The starting design is a 124-residue nanobody directed against 50S ribosomal protein L7/L12 from candidate phyla bacteria. It sits with its CDR3 alongside a target strand, pairing with it backbone to backbone.

Target sequence: MSEKELLVNLVESIEAAKSSLKAAEKWAQKLSEKMGIPSSKVEQLAQEKSLENYNDADEPRVIEGVFDGQNMIDGTGSTYPVPANYASKSKLVEGDRLKLNIADNGAFIYKQIELIPRTLIVGNLVLEGSQYQVLADNKVYNVLYASVTFYRAQVGDQVTVIVPEGGKSKYAAIENVIPQSHSETEF

Starting design: EVQLVESGGGLVQPGGSLRLSCAASGRTFSRYDMGWYRQAPGKGRELVAGIGPSGSPIGYADSVKGRFTISRDNAKNTLYLQMNSLRPEDTAVYYCAFHVFSPDGPTLEFIIYWGQGTLVTVSS

This is the structural model for those sequences.
């Protein structure tokens, strides 16, 4: 089948789908007339209910991707937001695999699928400009600001961090804080 | 379920300010991590700022640090985003969101529930 014939078949299928949608609209109008409800009110209610929280039902709603230290990236290169609090609480590491399910109401539901091999290292928390970093094993790793605040870490503390085996990452995940003797530490 | 309604969007000149509000229904507002997200035309949603249940911890995207301030008023069930020194690249639909860690067998799910969005346009 030629490319021209494929295109014609596709356009015909699209037009058939449009006709089916128009028929559904007509049936909705007939039903609203029988119920004594203005058709404009029914259309408004349907739009309020369906469009804001619903994607095309035929599209994939389950997306798998890899955590890059800040976001999830799927196989097409699309990025999806991973909240820093989730990354911190779940101790996500660059390379971890995530599954995103987009629910009918539009909610994003993340689950961890597979954790990459990882190792624990100890380093010191420092602040370089506005970027928190951990100095460990003659390397510098970024850490998320939210991780520092979640663990209540302070510059100068020793921290245990999680990195990919081989230590080839820009980000490290904070596992635990080993507080130094700070006089300003609060409960 | 909690319902989220954003307001405060509009047209503003570069260098101007806007304050976004998000009204939440539900008695459990104070239990949730909250966030502001934005979606520019043709792009995915991105995190702008997050805030914990008691008003901490707070985190900002690098692109808005020092210009935007997230806050919450748990007595009023309201989340705020003060946006100062606005730039054309801040033009987006801004979404209020709350975050839930939900048990699912031996693991925890992380769930983002979105509001309706409010449009912010920064243009001369």

All structures here are generated by a model, and the effects on binding are computed from them, with nothing measured. Numbering runs sequentially along each chain and follows no antibody scheme.

The binder's Phe110 and Ile112 form backbone hydrogen bonds with target Tyr110 and Phe108, respectively, and cover a patch made of target Pro83, Tyr86 and Phe108. Binder Ile111, Tyr113 and Trp114 extend the contact along the strand. Binder Phe101 rests against the target helix carrying Tyr86 and Lys89, while binder Asp33 and Asp104 form salt bridges with target Lys89 and Lys111. Each variant is compared with its parent, the best design at that point.

The first variant combines G59Y, I111L and I112L. In the parent, Gly59 of CDR2 grazes target Tyr145, Ile111 lies against target Ile109, and Ile112 meets target Pro83 and Phe108. Swapping in these mutations is predicted to leave a far weaker binder. The model cannot place the variant reliably, and no single mutation can take the blame.

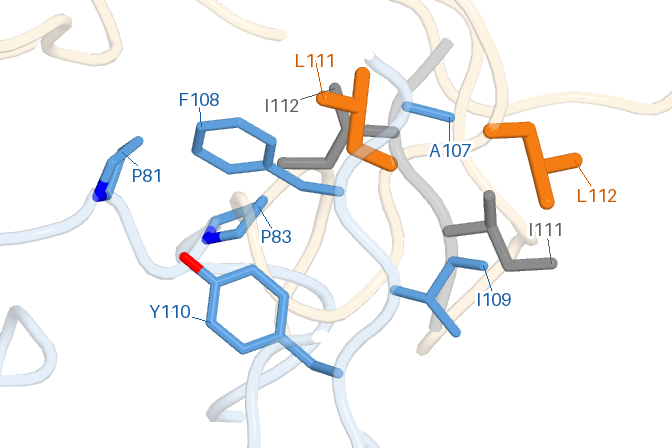
I112L and I111L are overlaid on the parent's pose near target Pro83, Phe108 and Ile109, with old side chains gray, new ones orange and target residues blue. Dashes in these pictures mark polar contacts in a single prediction; a bond that most other predictions lack is treated as absent in the text.

The next variant makes I112L alone, at the CDR3 position over target Pro83 and Phe108. Relative to the parent, it is a far poorer binder in the prediction, with no dependable pose. Leucine matches isoleucine in size and hydrophobicity but branches farther from the backbone, so shape or strand preference probably matters here.

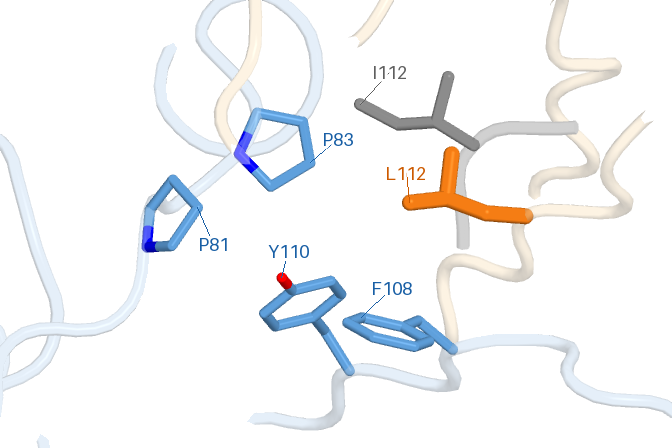
I112L is shown among target Pro81, Pro83, Phe108 and Tyr110.

H99Q, F110Y and I112Y change CDR3 residues that all touch target Pro83, with binder Phe110 also reaching target Tyr86 and binder Ile112 reaching target Phe108. Predicted binding after these mutations is much weaker. The new contacts are uncertain. The tyrosines may crowd the patch, although their effects cannot be separated from that of the glutamine.

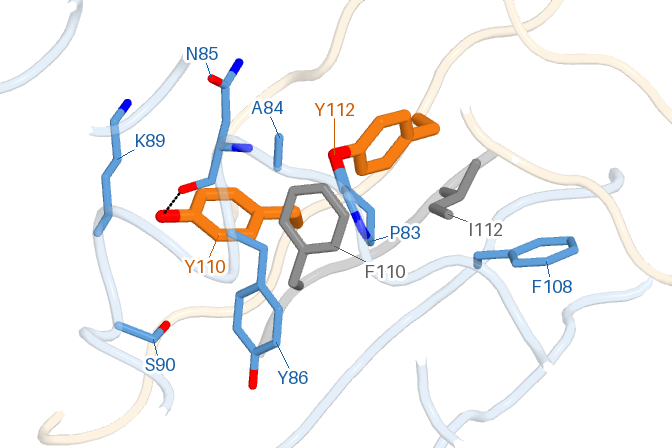
F110Y and I112Y appear with target Pro83, Tyr86 and Phe108.

I111N puts a polar amide where the binder's isoleucine meets target Ile109. With it in place, the nanobody is expected to bind worse. No trustworthy pose emerges, but asparagine is plausibly a poor partner for an aliphatic side chain, and it favors strand geometry less than isoleucine does.

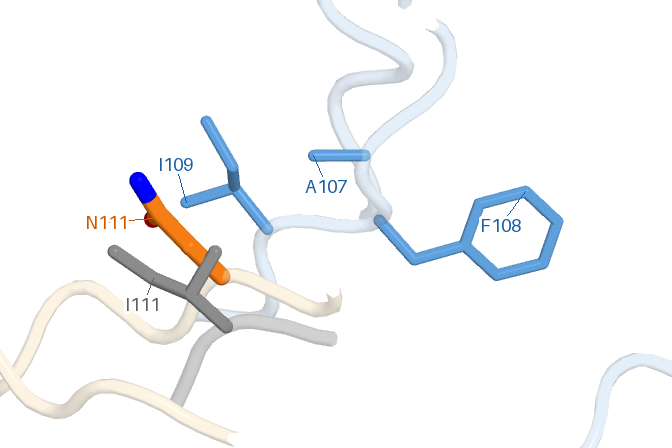
I111N is overlaid on the parent's pose beside target Ala107, Phe108 and Ile109.

G59S, F110L and Y113G come together. Binder Gly59 lies at the edge of target Tyr145, Phe110 covers target Pro83 and Tyr86, and Tyr113 leans on target Ala107. These swaps leave a much weaker binder in the calculation, and its placement is unresolved. Glycine removes a side chain and could loosen the strand, though either of the other mutations may contribute.

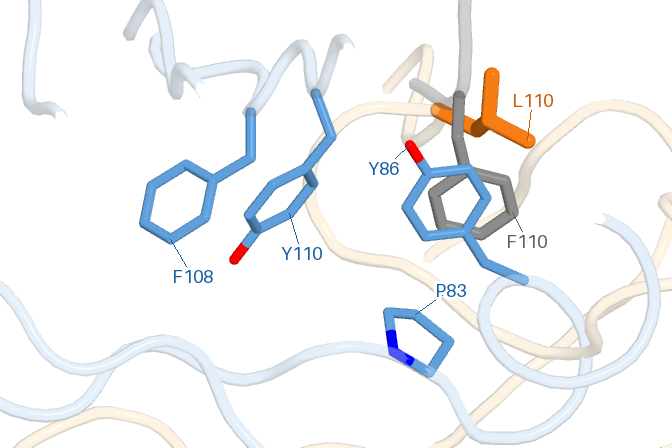
F110L is overlaid on the parent's pose with target Pro83, Tyr86, Phe108 and Tyr110.

Another variant carries I58T, S102V and E109I. Binder Ile58 brushes target Tyr145 and Thr149, Ser102 has no consistent partner, and Glu109 lies against target Ile109. Compared with the parent, this is predicted to be a far better binder, and it becomes the new parent.

The new side chains themselves touch little. Thr58 keeps the same glancing contacts, Val102 finds no steady partner, and binder Ile109 only skims target Ile109 and Tyr110. The pose shifts, however, so that binder His99 hydrogen bonds to target Asn85, binder Phe101 also meets that residue, and binder Leu108 reaches target Lys89. The beta-branched residues introduced into CDR3 may favor an extended loop that seats better, but the credit belongs to the set as a whole.

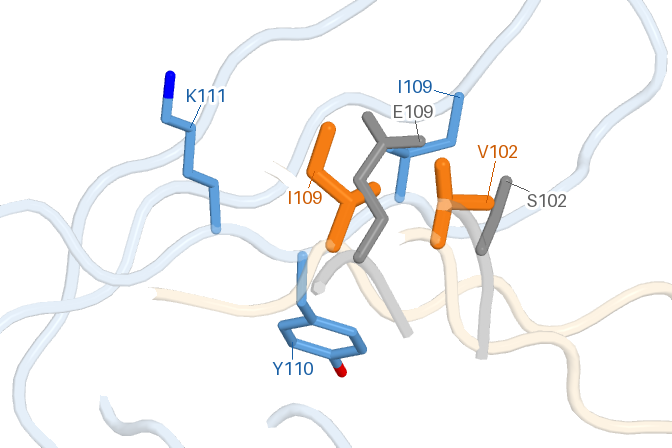
E109I and S102V are shown with target Ile109, Tyr110 and Lys111.

On this parent, I112A trims the side chain resting on target Phe108 to a methyl group. Computed binding is far weaker. The backbone hydrogen bond survives, but the side-chain contact goes. The binder shifts, picking up contacts with target Tyr86, Lys111 and Ala146 while its Tyr37, Lys65 and His99 leave target Pro81, Tyr145 and Pro83. Backbone pairing apparently needs nonpolar bulk to support it here.

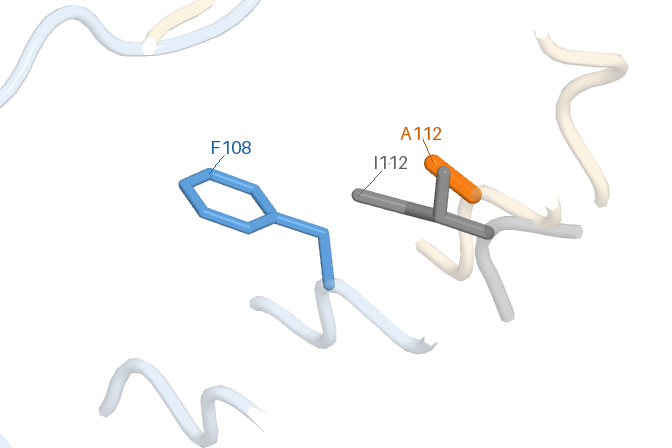
I112A is shown beside target Phe108, with the parent overlaid on the variant's pose.

T58E, H99L and F101Q alter the binder's light touch on target Tyr145 and Thr149, its histidine against target Pro83 and Asn85, and its ring across target Asn85, Tyr86 and Lys89. With these in place, the nanobody is predicted to bind worse. Glu58 gains a hydrogen bond to target Asn85, but Leu99 and Gln101 make only marginal contact in the shifted pose. The added bond probably fails to repay the lost packing.

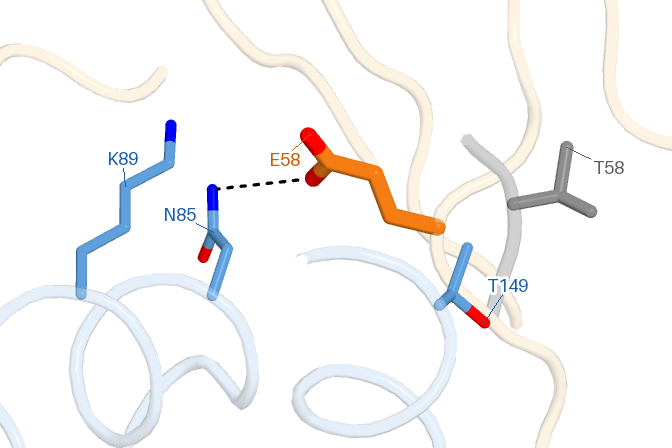
T58E appears with target Asn85, Lys89 and Thr149.

F101L alone replaces the ring spanning target Asn85, Tyr86 and Lys89. The swap is expected to leave a weaker binder. Leu101 keeps only target Lys89. As the pose moves, binder Ile109 gains target Lys111, binder Leu47 leaves target Pro83, and binder His99 loses its hydrogen bond. A flat ring seems to cover this helix better than a smaller, branched side chain.

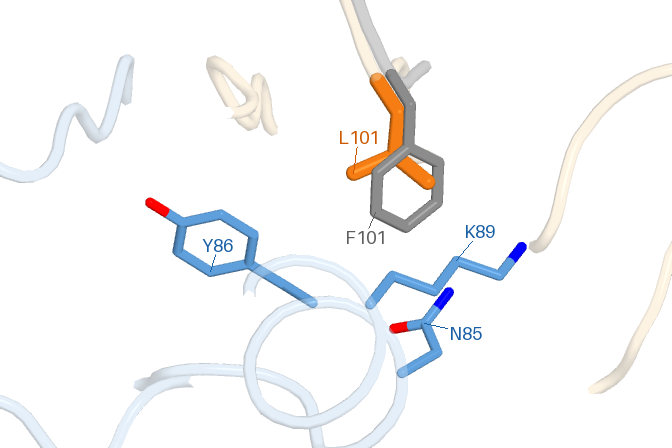
F101L is shown against target Asn85, Tyr86 and Lys89.

D33L, F101V and I112T change a CDR1 residue that hydrogen bonds to target Asn85, the ring on the same helix, and the isoleucine on target Phe108. Against the parent, the modelled result is a far poorer binder. Its pose is too uncertain to interpret, and since each mutation replaces an engaged residue, any could contribute.

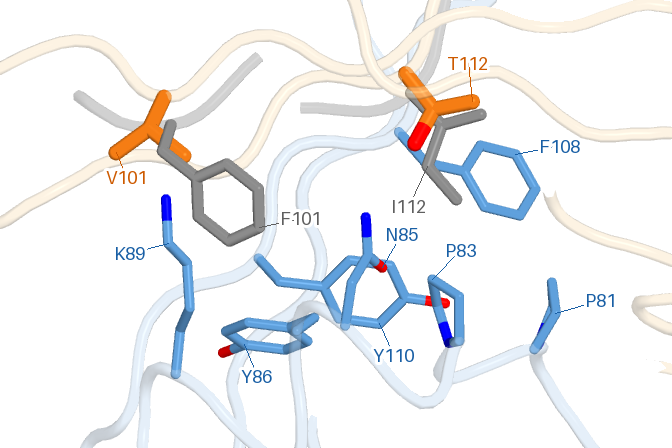
I112T and F101V are overlaid on the parent's pose near target Pro83, Tyr86, Lys89 and Phe108.

I112T by itself keeps a beta branch over target Phe108 while making the side chain smaller and polar. Binding is predicted to be much weaker. Thr112 retains the backbone hydrogen bond but loses the packing, and in the shifted pose binder His99 no longer bonds to target Asn85. Taken with leucine and alanine, this suggests that the site needs both the shape and the hydrocarbon bulk of isoleucine.

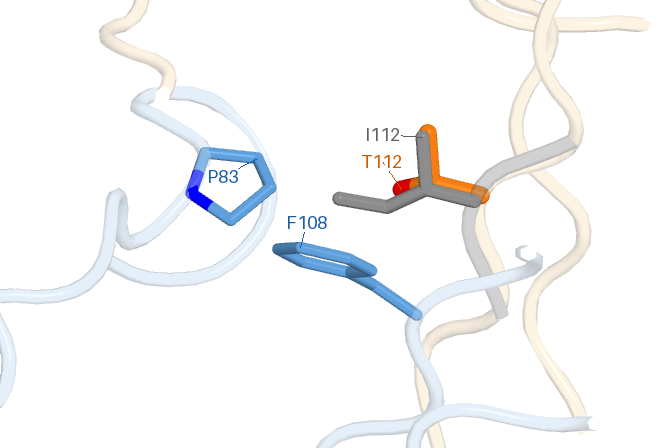
I112T is shown with target Pro83 and Phe108, with the parent overlaid on the variant's pose.

F101Y adds a hydroxyl to the ring lying on target Asn85, Tyr86 and Lys89. With it, the nanobody is expected to bind about as well, and the parent is kept. Tyr101 still covers target Tyr86 and Lys89, which supports the idea that the ring is what counts. The pose shifts, losing contacts with target Tyr145 and Phe150 as well as the hydrogen bond from binder His99, so those interactions appear dispensable.

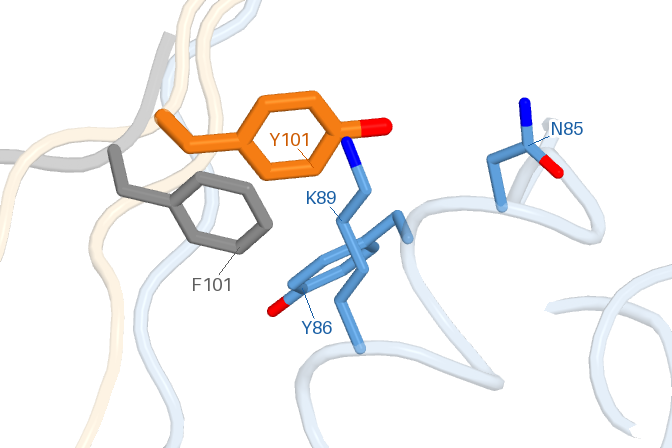
F101Y is shown against target Asn85, Tyr86 and Lys89.

F101Y then returns with I111T and I112L, which replace the binder isoleucines on target Ile109 and Phe108. Together they leave a weaker binder in the prediction. Tyr101 holds target Tyr86 and Lys89, Thr111 still meets target Ile109, and Leu112 keeps the backbone pairing while touching target Pro83 and Phe108. Contacts with target Tyr145 and Phe150 go, as with F101Y alone, so the contacts do not explain the decline. The earlier result for I112L makes it a reasonable suspect.

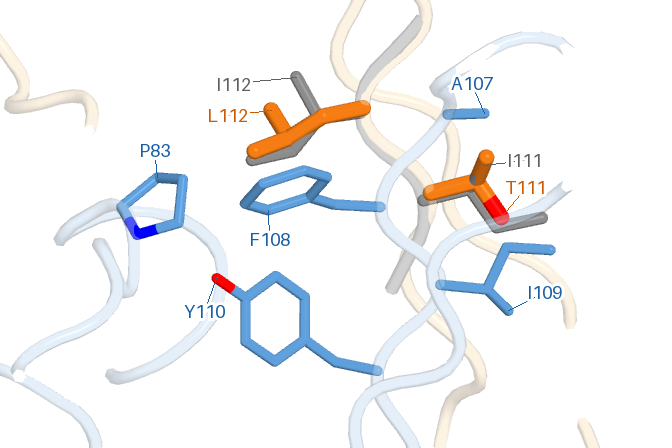
I112L and I111T are shown near target Pro83, Phe108 and Ile109, with the parent overlaid on the variant's pose.

F110V puts a smaller residue where the binder's ring meets target Pro83, Tyr86 and Tyr110. Relative to the parent, it makes a better binder in the calculation, and it is carried forward. Val110 keeps those contacts and the backbone pairing. Nearby, binder Leu108 leaves target Lys89, settles against target Tyr86 and forms backbone hydrogen bonds with target Tyr86 and Gln112, while binder Leu47 loses target Pro83. Valine suits a strand, and its smaller size may let the neighboring loop draw closer.

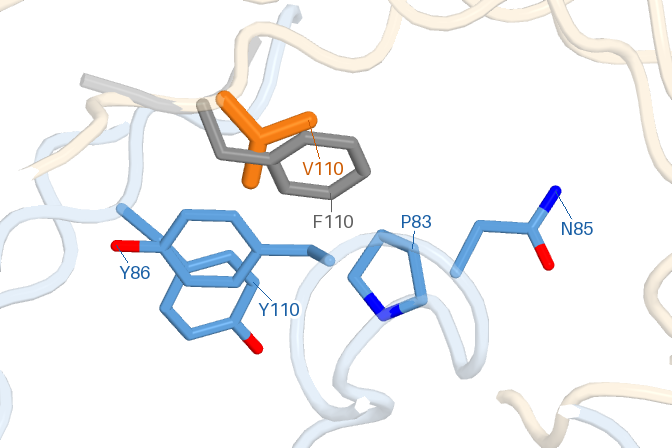
F110V appears among target Pro83, Asn85, Tyr86 and Tyr110.

On the updated parent, Y113N replaces the ring leaning on target Ala107. Computed binding after this mutation is far weaker, and the model finds no reliable placement. The tyrosine may shield this end of the paired strands or steady the base of CDR3 in a way that a short amide cannot.

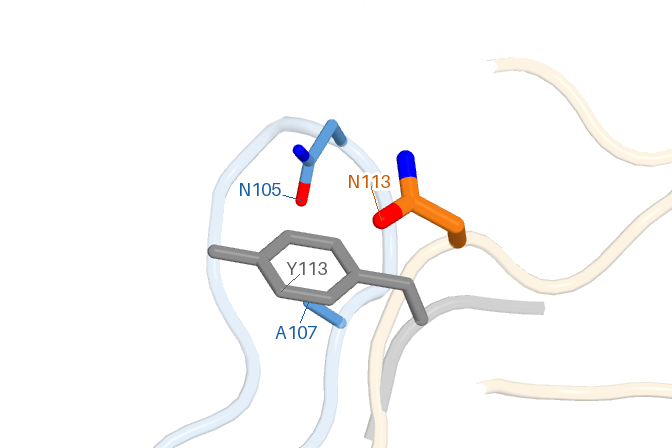
Y113N is overlaid on the parent's pose beside target Asn105 and Ala107.

P57I changes the CDR2 proline that touches target Thr149 and Phe150. With isoleucine there, predicted binding is about the same, and the proline stays. Ile57 keeps target Thr149 and gives up Phe150, suggesting some tolerance at this edge of the interface.

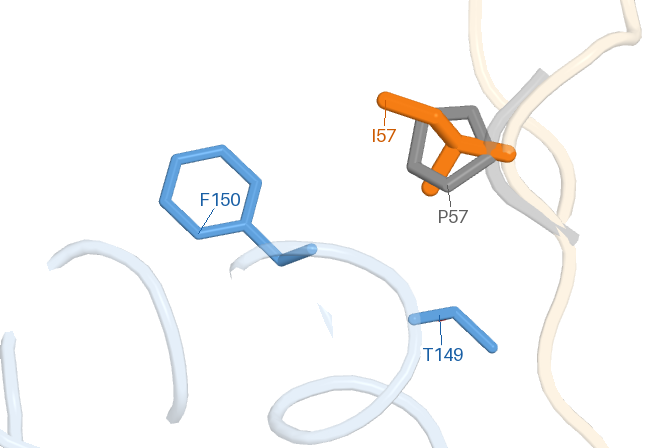
P57I is shown with target Thr149 and Phe150.

The best design overall carries I58T, S102V, E109I and F110V. It is predicted to bind far better than the starting design, and its interface is modelled with confidence.

Final design: EVQLVESGGGLVQPGGSLRLSCAASGRTFSRYDMGWYRQAPGKGRELVAGIGPSGSPTGYADSVKGRFTISRDNAKNTLYLQMNSLRPEDTAVYYCAFHVFVPDGPTLIVIIYWGQGTLVTVSS

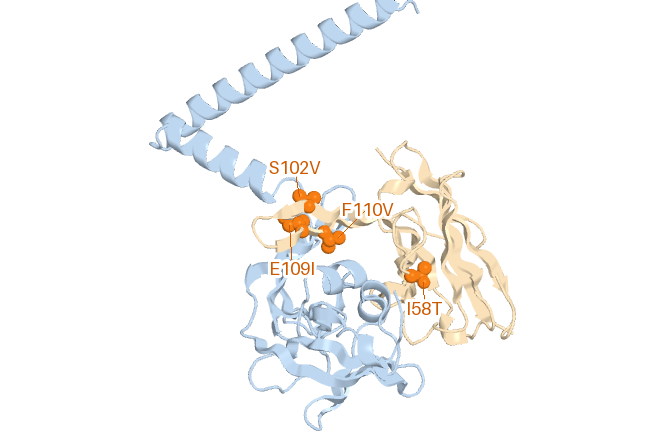
The final complex shows the target in pale blue and the binder in pale orange, with the side chains from I58T, S102V, E109I and F110V as orange spheres.

The predictions favor a binder whose CDR3 pairs with the target strand at Phe108 and Tyr110 and covers the adjoining nonpolar surface with well-fitted side chains. On the binder, that means valine in preference to phenylalanine at 110, a hydrophobic residue such as isoleucine at 111, isoleucine at 112 and tyrosine at 113. Binder position 101 does best with an aromatic ring, either phenylalanine or tyrosine, against target Tyr86 and Lys89. Binder Thr58, Val102 and Ile109 are best kept together, since their separate contributions are unknown. Binder Asp33 and Asp104 supply modelled salt bridges to target Lys89 and Lys111, though neither is tested alone.

The changes the predictions advise against are shrinking or rebranching binder Ile112, placing asparagine at binder positions 111 or 113, and removing the ring at binder position 101.